# Side-chain changes in a nanobody designed against Mini-ribonuclease 3

The starting design was a 122-residue nanobody that set all three CDR loops against a mostly helical surface of Mini-ribonuclease 3 from Eubacteriales.

Target sequence: MRNWQEMNALTLAYLGDAVYELWVRTHLLELGHEKVKELHKQAISYVRASTQAKVLHALLPDLNEIEQQIVMRGRNSKGGHPKNVDVLTYRHATAFESLIGYWHLSGQNSRMGWAFDQVDRMLLQERQAE

Starting design: QVQLVESGGGLVQPGGSLRLSCAASGRGSDLENFFYIAWFRQAPGQGLEAVATIDNLFDILYYADSVKGRFTISRDNSKNTLYLQMNSLRAEDTAVYYCAANYMVNGPFKYWGQGTLVTVSS

All structures and binding outcomes here were predicted by computer, not measured. Numbering is sequential along each chain and follows no antibody scheme.

Binder Phe35, Leu57, Phe58 and Val105 covered a patch around target Leu60, Met72 and His92. Binder Arg27, Asp59 and Lys110 formed salt bridges with target Glu6, Arg75 and Glu65, respectively. Each candidate was made from the running best and compared with it.

Candidate 1. Binder Gly28, which had no steady contact, was changed to Asn, and Val105, which rested on target Leu60, to Tyr. The pair was computed to be favorable and became the running best. Asn28 only grazed target Gln69, while Tyr105 covered target Leu60 and Pro61. The ring may have extended the nonpolar contact, though neither change was tested alone.

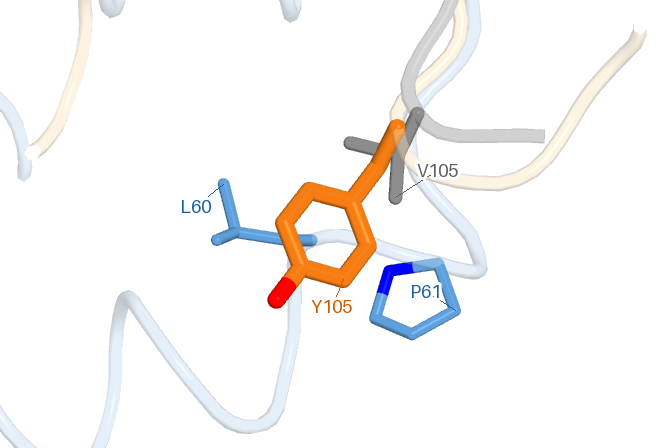
Val105 to Tyr beside target Leu60 and Pro61, with the old side chain gray, the new one orange and target residues blue. Here and below, any dashes link polar atoms that lie close in one sampled model; only those that persist from model to model count as bonds in the text.

Candidate 2. The changes were Met104 to Ile and Lys110 to Ser, both in CDR3. Met104 had made a backbone hydrogen bond to target Gln68, and Lys110 had paired with target Glu65. The calculation disfavored this candidate, and it was dropped. Ile104 lay against target Glu65, but Ser110 found no lasting partner, so the missing salt bridge plausibly contributed.

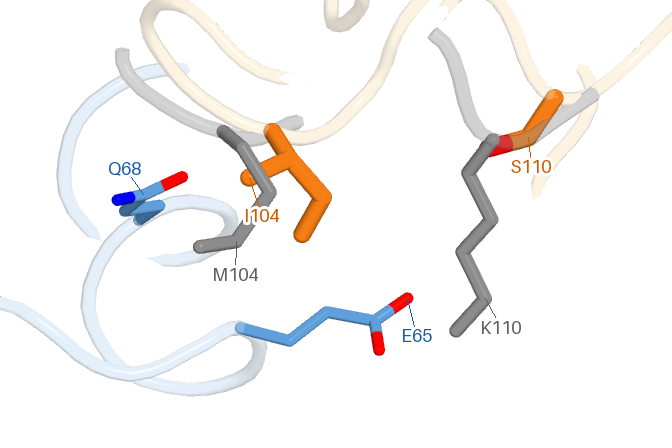
Met104 to Ile and Lys110 to Ser, with target Glu65 and Gln68.

Candidate 3. In CDR1, Arg27 to Tyr replaced the partner of target Glu6, and Phe34 to Asn replaced a ring that brushed target Met72. A large predicted loss left the running best unchanged. The binder could not be placed reliably, so new contacts were unknown. Losing either the charge or a ring that supported the loop could have been responsible.

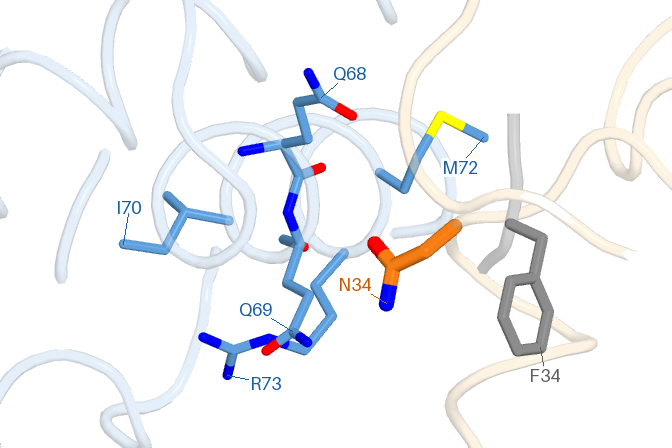
Phe34 to Asn, laid onto the earlier design's pose near target Gln69, Met72 and Arg73.

Candidate 4. Binder Arg27 to Asn was combined with Leu57 to Thr. Arg27 had bridged to target Glu6, while Leu57 had sat against target Leu60, Met72 and His92, with backbone hydrogen bonds to target Arg75 and His92. The combination was expected to hurt greatly and was discarded. No dependable pose emerged, but both replacements were smaller and may have left their sites unsatisfied.

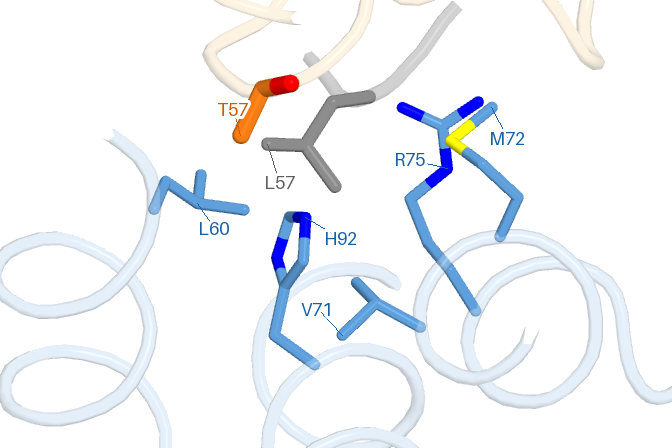
Leu57 to Thr among target Leu60, Val71, Met72, Arg75 and His92.

Candidate 5. The binder received Phe35 to Pro, Tyr36 to Leu and Tyr105 to Val. Phe35 had contacted target Leu60, Gln68, Val71 and Met72, Tyr105 had covered target Leu60 and Pro61, and Tyr36 had no regular contact. The set was strongly disfavored by the calculation and was not kept. Its placement was uncertain. It had lost aromatic surface, and proline may also have distorted CDR1.

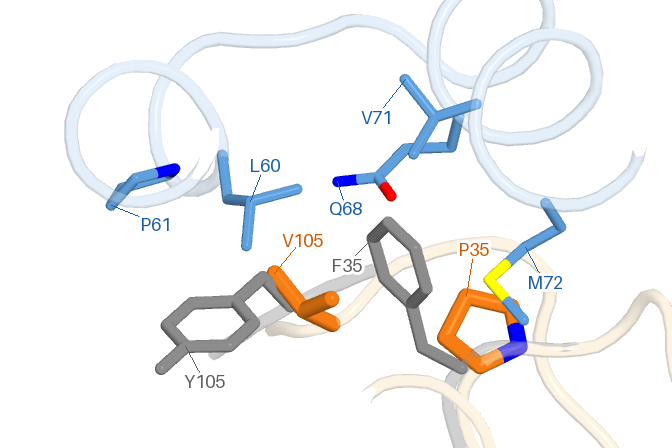
Phe35 to Pro and Tyr105 to Val, with target Leu60, Pro61, Gln68, Val71 and Met72.

Candidate 6. Binder Phe35 to Glu altered the same ring beside target Leu60 and Met72, and Lys110 to Arg altered the partner of target Glu65. The result was computed to be highly unfavorable, and the running best stood. No pose could be trusted. Arginine preserved the positive charge, so a carboxylate facing nonpolar residues seemed the likelier problem, though the effects were not separated.

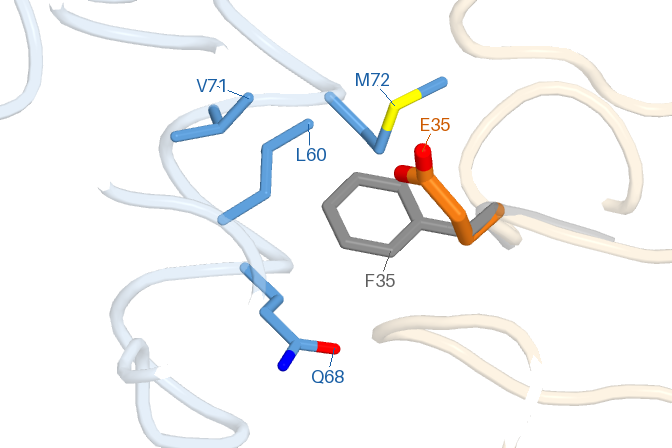
Phe35 to Glu, laid onto the earlier design's pose beside target Leu60, Gln68, Val71 and Met72.

Candidate 7. Binder Tyr36 to Asn was paired with Leu57 to Phe. Tyr36 had no steady partner, whereas Leu57 had lain on target Leu60, Met72 and His92. This brought a large predicted gain, and both changes were carried forward. Phe57 kept those contacts and the backbone hydrogen bonds, and also pressed against target Leu56, His57, Val71 and Arg75. Binder Phe58 gained target Leu60, while binder Phe35 lost target Val71. The larger ring probably filled the hydrophobic patch more completely. Asn36 stayed out of contact, although an indirect effect remained possible.

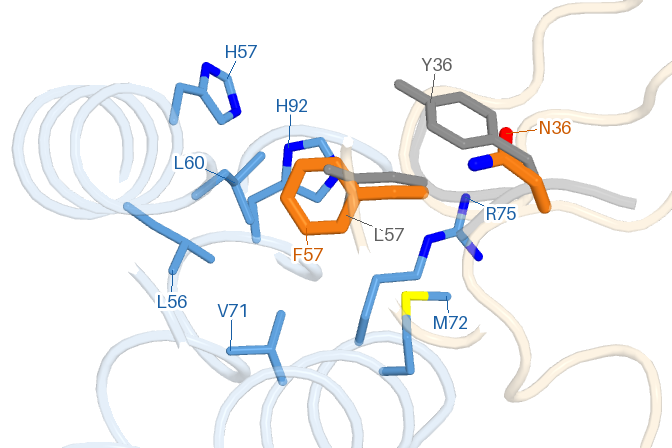
Leu57 to Phe and Tyr36 to Asn, with target Leu56, His57, Leu60, Val71, Met72, Arg75 and His92.

Candidate 8. The binder changes were Ile60 to Lys, Tyr103 to Phe and Met104 to Leu. Ile60 had no regular contact, Tyr103 had touched target Glu65 and Gln69, and Met104 had touched target Asn64 and Glu65. Favored by the calculation, this became the running best. All three positions kept the same contact pattern, and binder Phe35 lost target Met72, so the contacts did not explain the gain.

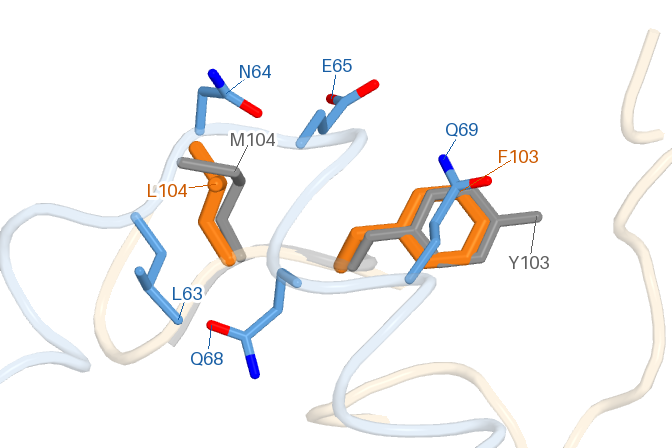
Met104 to Leu and Tyr103 to Phe near target Asn64, Glu65 and Gln69.

Candidate 9. Binder Asn33, hydrogen-bonded to target Asn76, was changed to Leu, and binder Asn56, with a backbone hydrogen bond to target Arg75, to Tyr. The predicted loss was large, and neither change was retained. Leu33 rested on target Arg73 instead, while Tyr56 kept the backbone bond. Leucine's side chain cannot hydrogen-bond, which may have mattered, as may the added bulk at position 56.

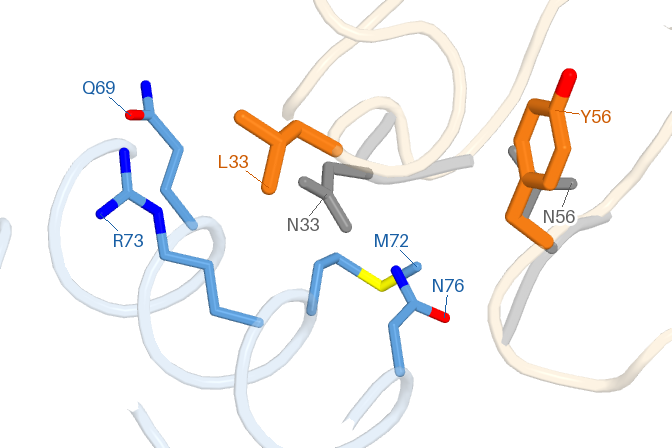
Asn33 to Leu and Asn56 to Tyr, with target Gln69, Met72, Arg73 and Asn76.

Candidate 10. Binder Phe58 to Val accompanied Lys110 to Ser. Phe58 had lain against target His57, Leu60 and His92, and Lys110 had paired with target Glu65. The calculation strongly disfavored the pair, which was set aside. Val58 reached only target Leu88, and Ser110 made no steady contact. Both the lost ring packing and the lost salt bridge could have contributed.

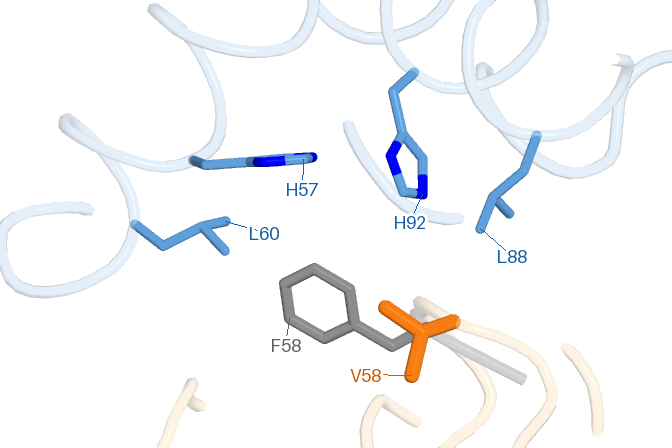
Phe58 to Val beside target His57, Leu60, Leu88 and His92.

Candidate 11. Binder Phe58 to Val, at the ring contacting target His57, Leu60 and His92, was next joined by Leu104 to Phe, at the residue on target Asn64 and Glu65. This too was expected to hurt greatly and was dropped. Val58 merely skimmed target Leu88 and His92, and Phe104 held only target Glu65. Valine appeared too short to stand in for the ring.

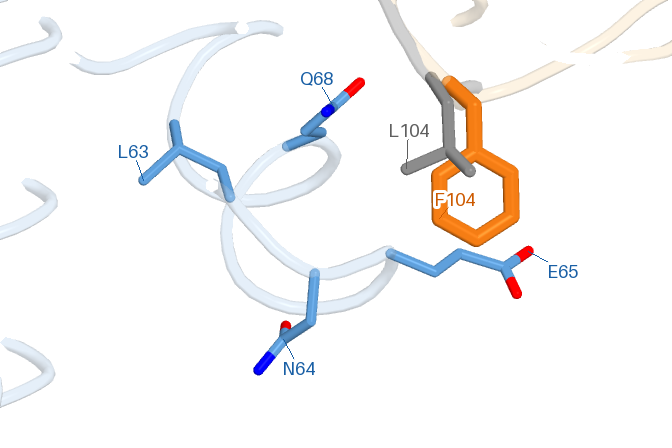
Leu104 to Phe near target Leu63, Asn64, Glu65 and Gln68.

Candidate 12. Binder Leu104 to Phe was combined with Lys110 to Ser. Both old residues had contacted target Glu65, and the leucine also target Asn64. The candidate was computed to be unfavorable and was not adopted. Phe104 added target Gln68 and binder Tyr111 hydrogen-bonded to target Glu65, but the salt bridge was gone. Each change had fared worse alongside Phe58 to Val, suggesting that losing that ring was especially costly.

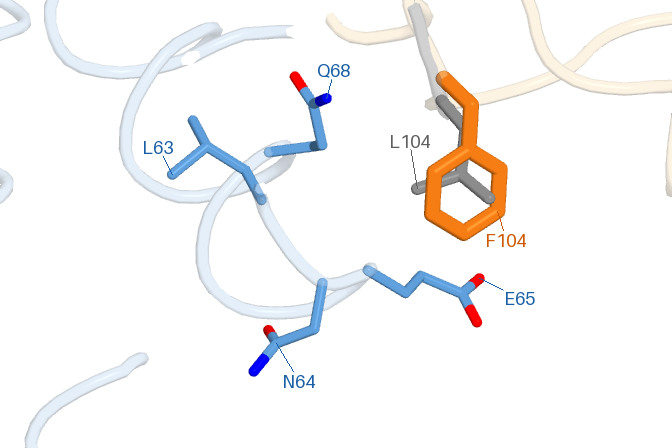
Leu104 to Phe, with target Leu63, Asn64, Glu65 and Gln68.

Candidate 13. In CDR3, Leu104 to Tyr changed the residue on target Asn64 and Glu65, and Tyr105 to Val changed the one on target Leu60 and Pro61. A large predicted loss followed, and the running best remained. Tyr104 kept its neighbors and added a hydrogen bond to the backbone of target Glu65, while Val105 fell short of target Pro61. This fitted a useful role for the ring at 105, although Tyr104 may have carried its own cost.

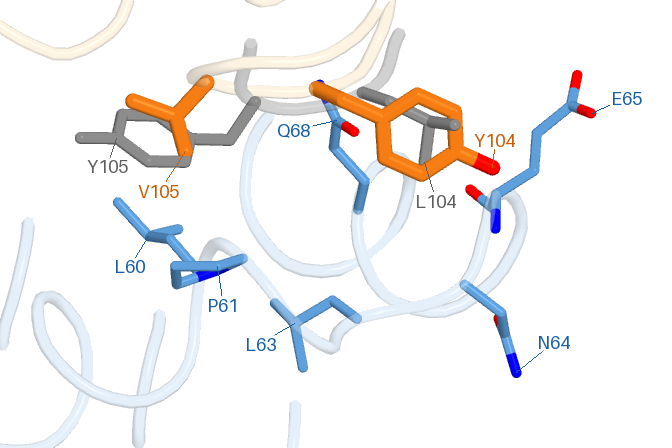
Leu104 to Tyr and Tyr105 to Val, with target Leu60, Pro61, Asn64 and Glu65.

Candidate 14. Binder Phe34, lightly touching target Met72, was changed to Trp, and binder Phe58, on target His57, Leu60 and His92, to Asn. Computed to be very unfavorable, the pair was discarded. Trp34 still only brushed target Met72, and Asn58 made glancing contact with target His57, Leu88 and His92. As with valine, a smaller side chain at 58 probably left the surface poorly covered.

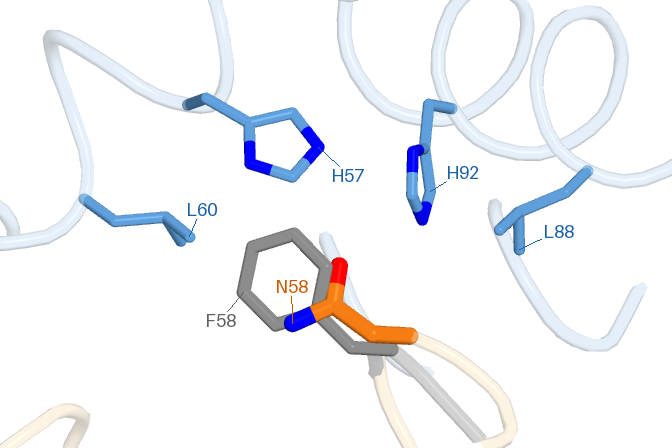
Phe58 to Asn beside target His57, Leu60, Leu88 and His92.

Candidate 15. The binder changes were Asn56 to Trp and Tyr111 to Asp. Asn56 had made a backbone hydrogen bond to target Arg75, and Tyr111 had grazed target Glu65. The candidate was heavily disfavored by the calculation and was not kept. Trp56 retained its bond, leaned on target Met72 and Arg75, and hydrogen-bonded to target Asn76. However, binder Asn33 lost its bond to that asparagine, and binder Phe57 lost target His57 and its backbone bond to target Arg75. The bulky indole may have displaced its neighbors, and Asp111, which made no steady contact, may have been repelled by target Glu65.

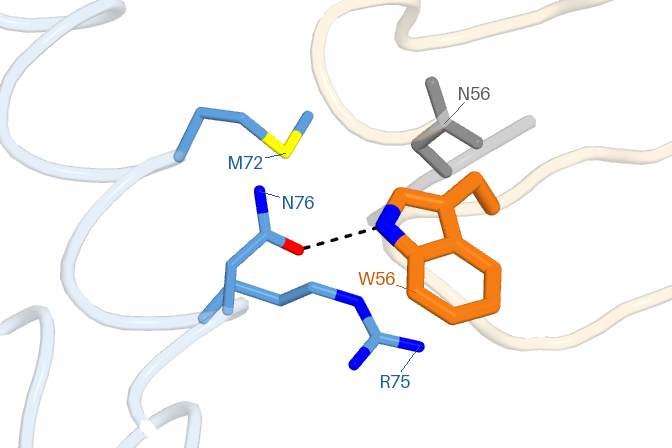
Asn56 to Trp beside target Met72, Arg75 and Asn76.

The overall best was candidate 8, a large predicted gain over the start, with a confidently modelled interface. It carried Gly28 to Asn, Tyr36 to Asn, Leu57 to Phe, Ile60 to Lys, Tyr103 to Phe, Met104 to Leu and Val105 to Tyr.

Final design: QVQLVESGGGLVQPGGSLRLSCAASGRNSDLENFFNIAWFRQAPGQGLEAVATIDNFFDKLYYADSVKGRFTISRDNSKNTLYLQMNSLRAEDTAVYYCAANFLYNGPFKYWGQGTLVTVSS

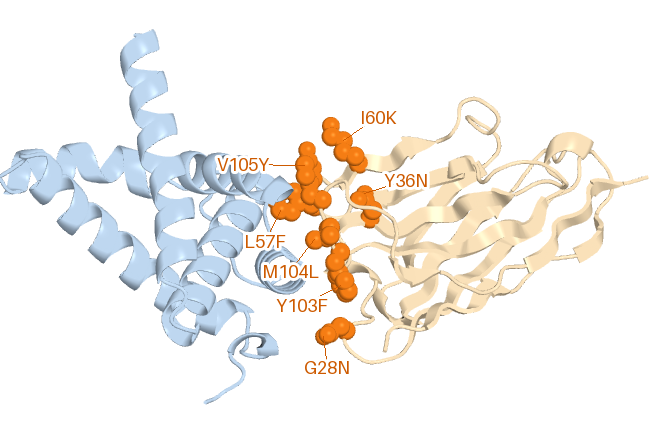
The final complex, with the target pale blue, the binder pale orange and side chains that differ from the start as orange spheres.

Against this target, the predictions favored aromatic side chains at binder positions 35, 57, 58 and 105, gathered around target Leu60, with Phe57 also reaching target Leu56, Val71 and Met72. Binder Phe103 and Leu104 were accommodated beside target Glu65. Around this core, the favored designs kept positive charges at binder 27 and 110 for target Glu6 and Glu65, an acid at 59 for target Arg75, and a hydrogen-bonding side chain at 33 for target Asn76. Because changes always came in groups, these individual roles remained inferences. The predictions argued against small or charged replacements for the core rings, bulky aromatics at binder 56, and giving up the surrounding salt bridges and hydrogen bonds, even for new contacts.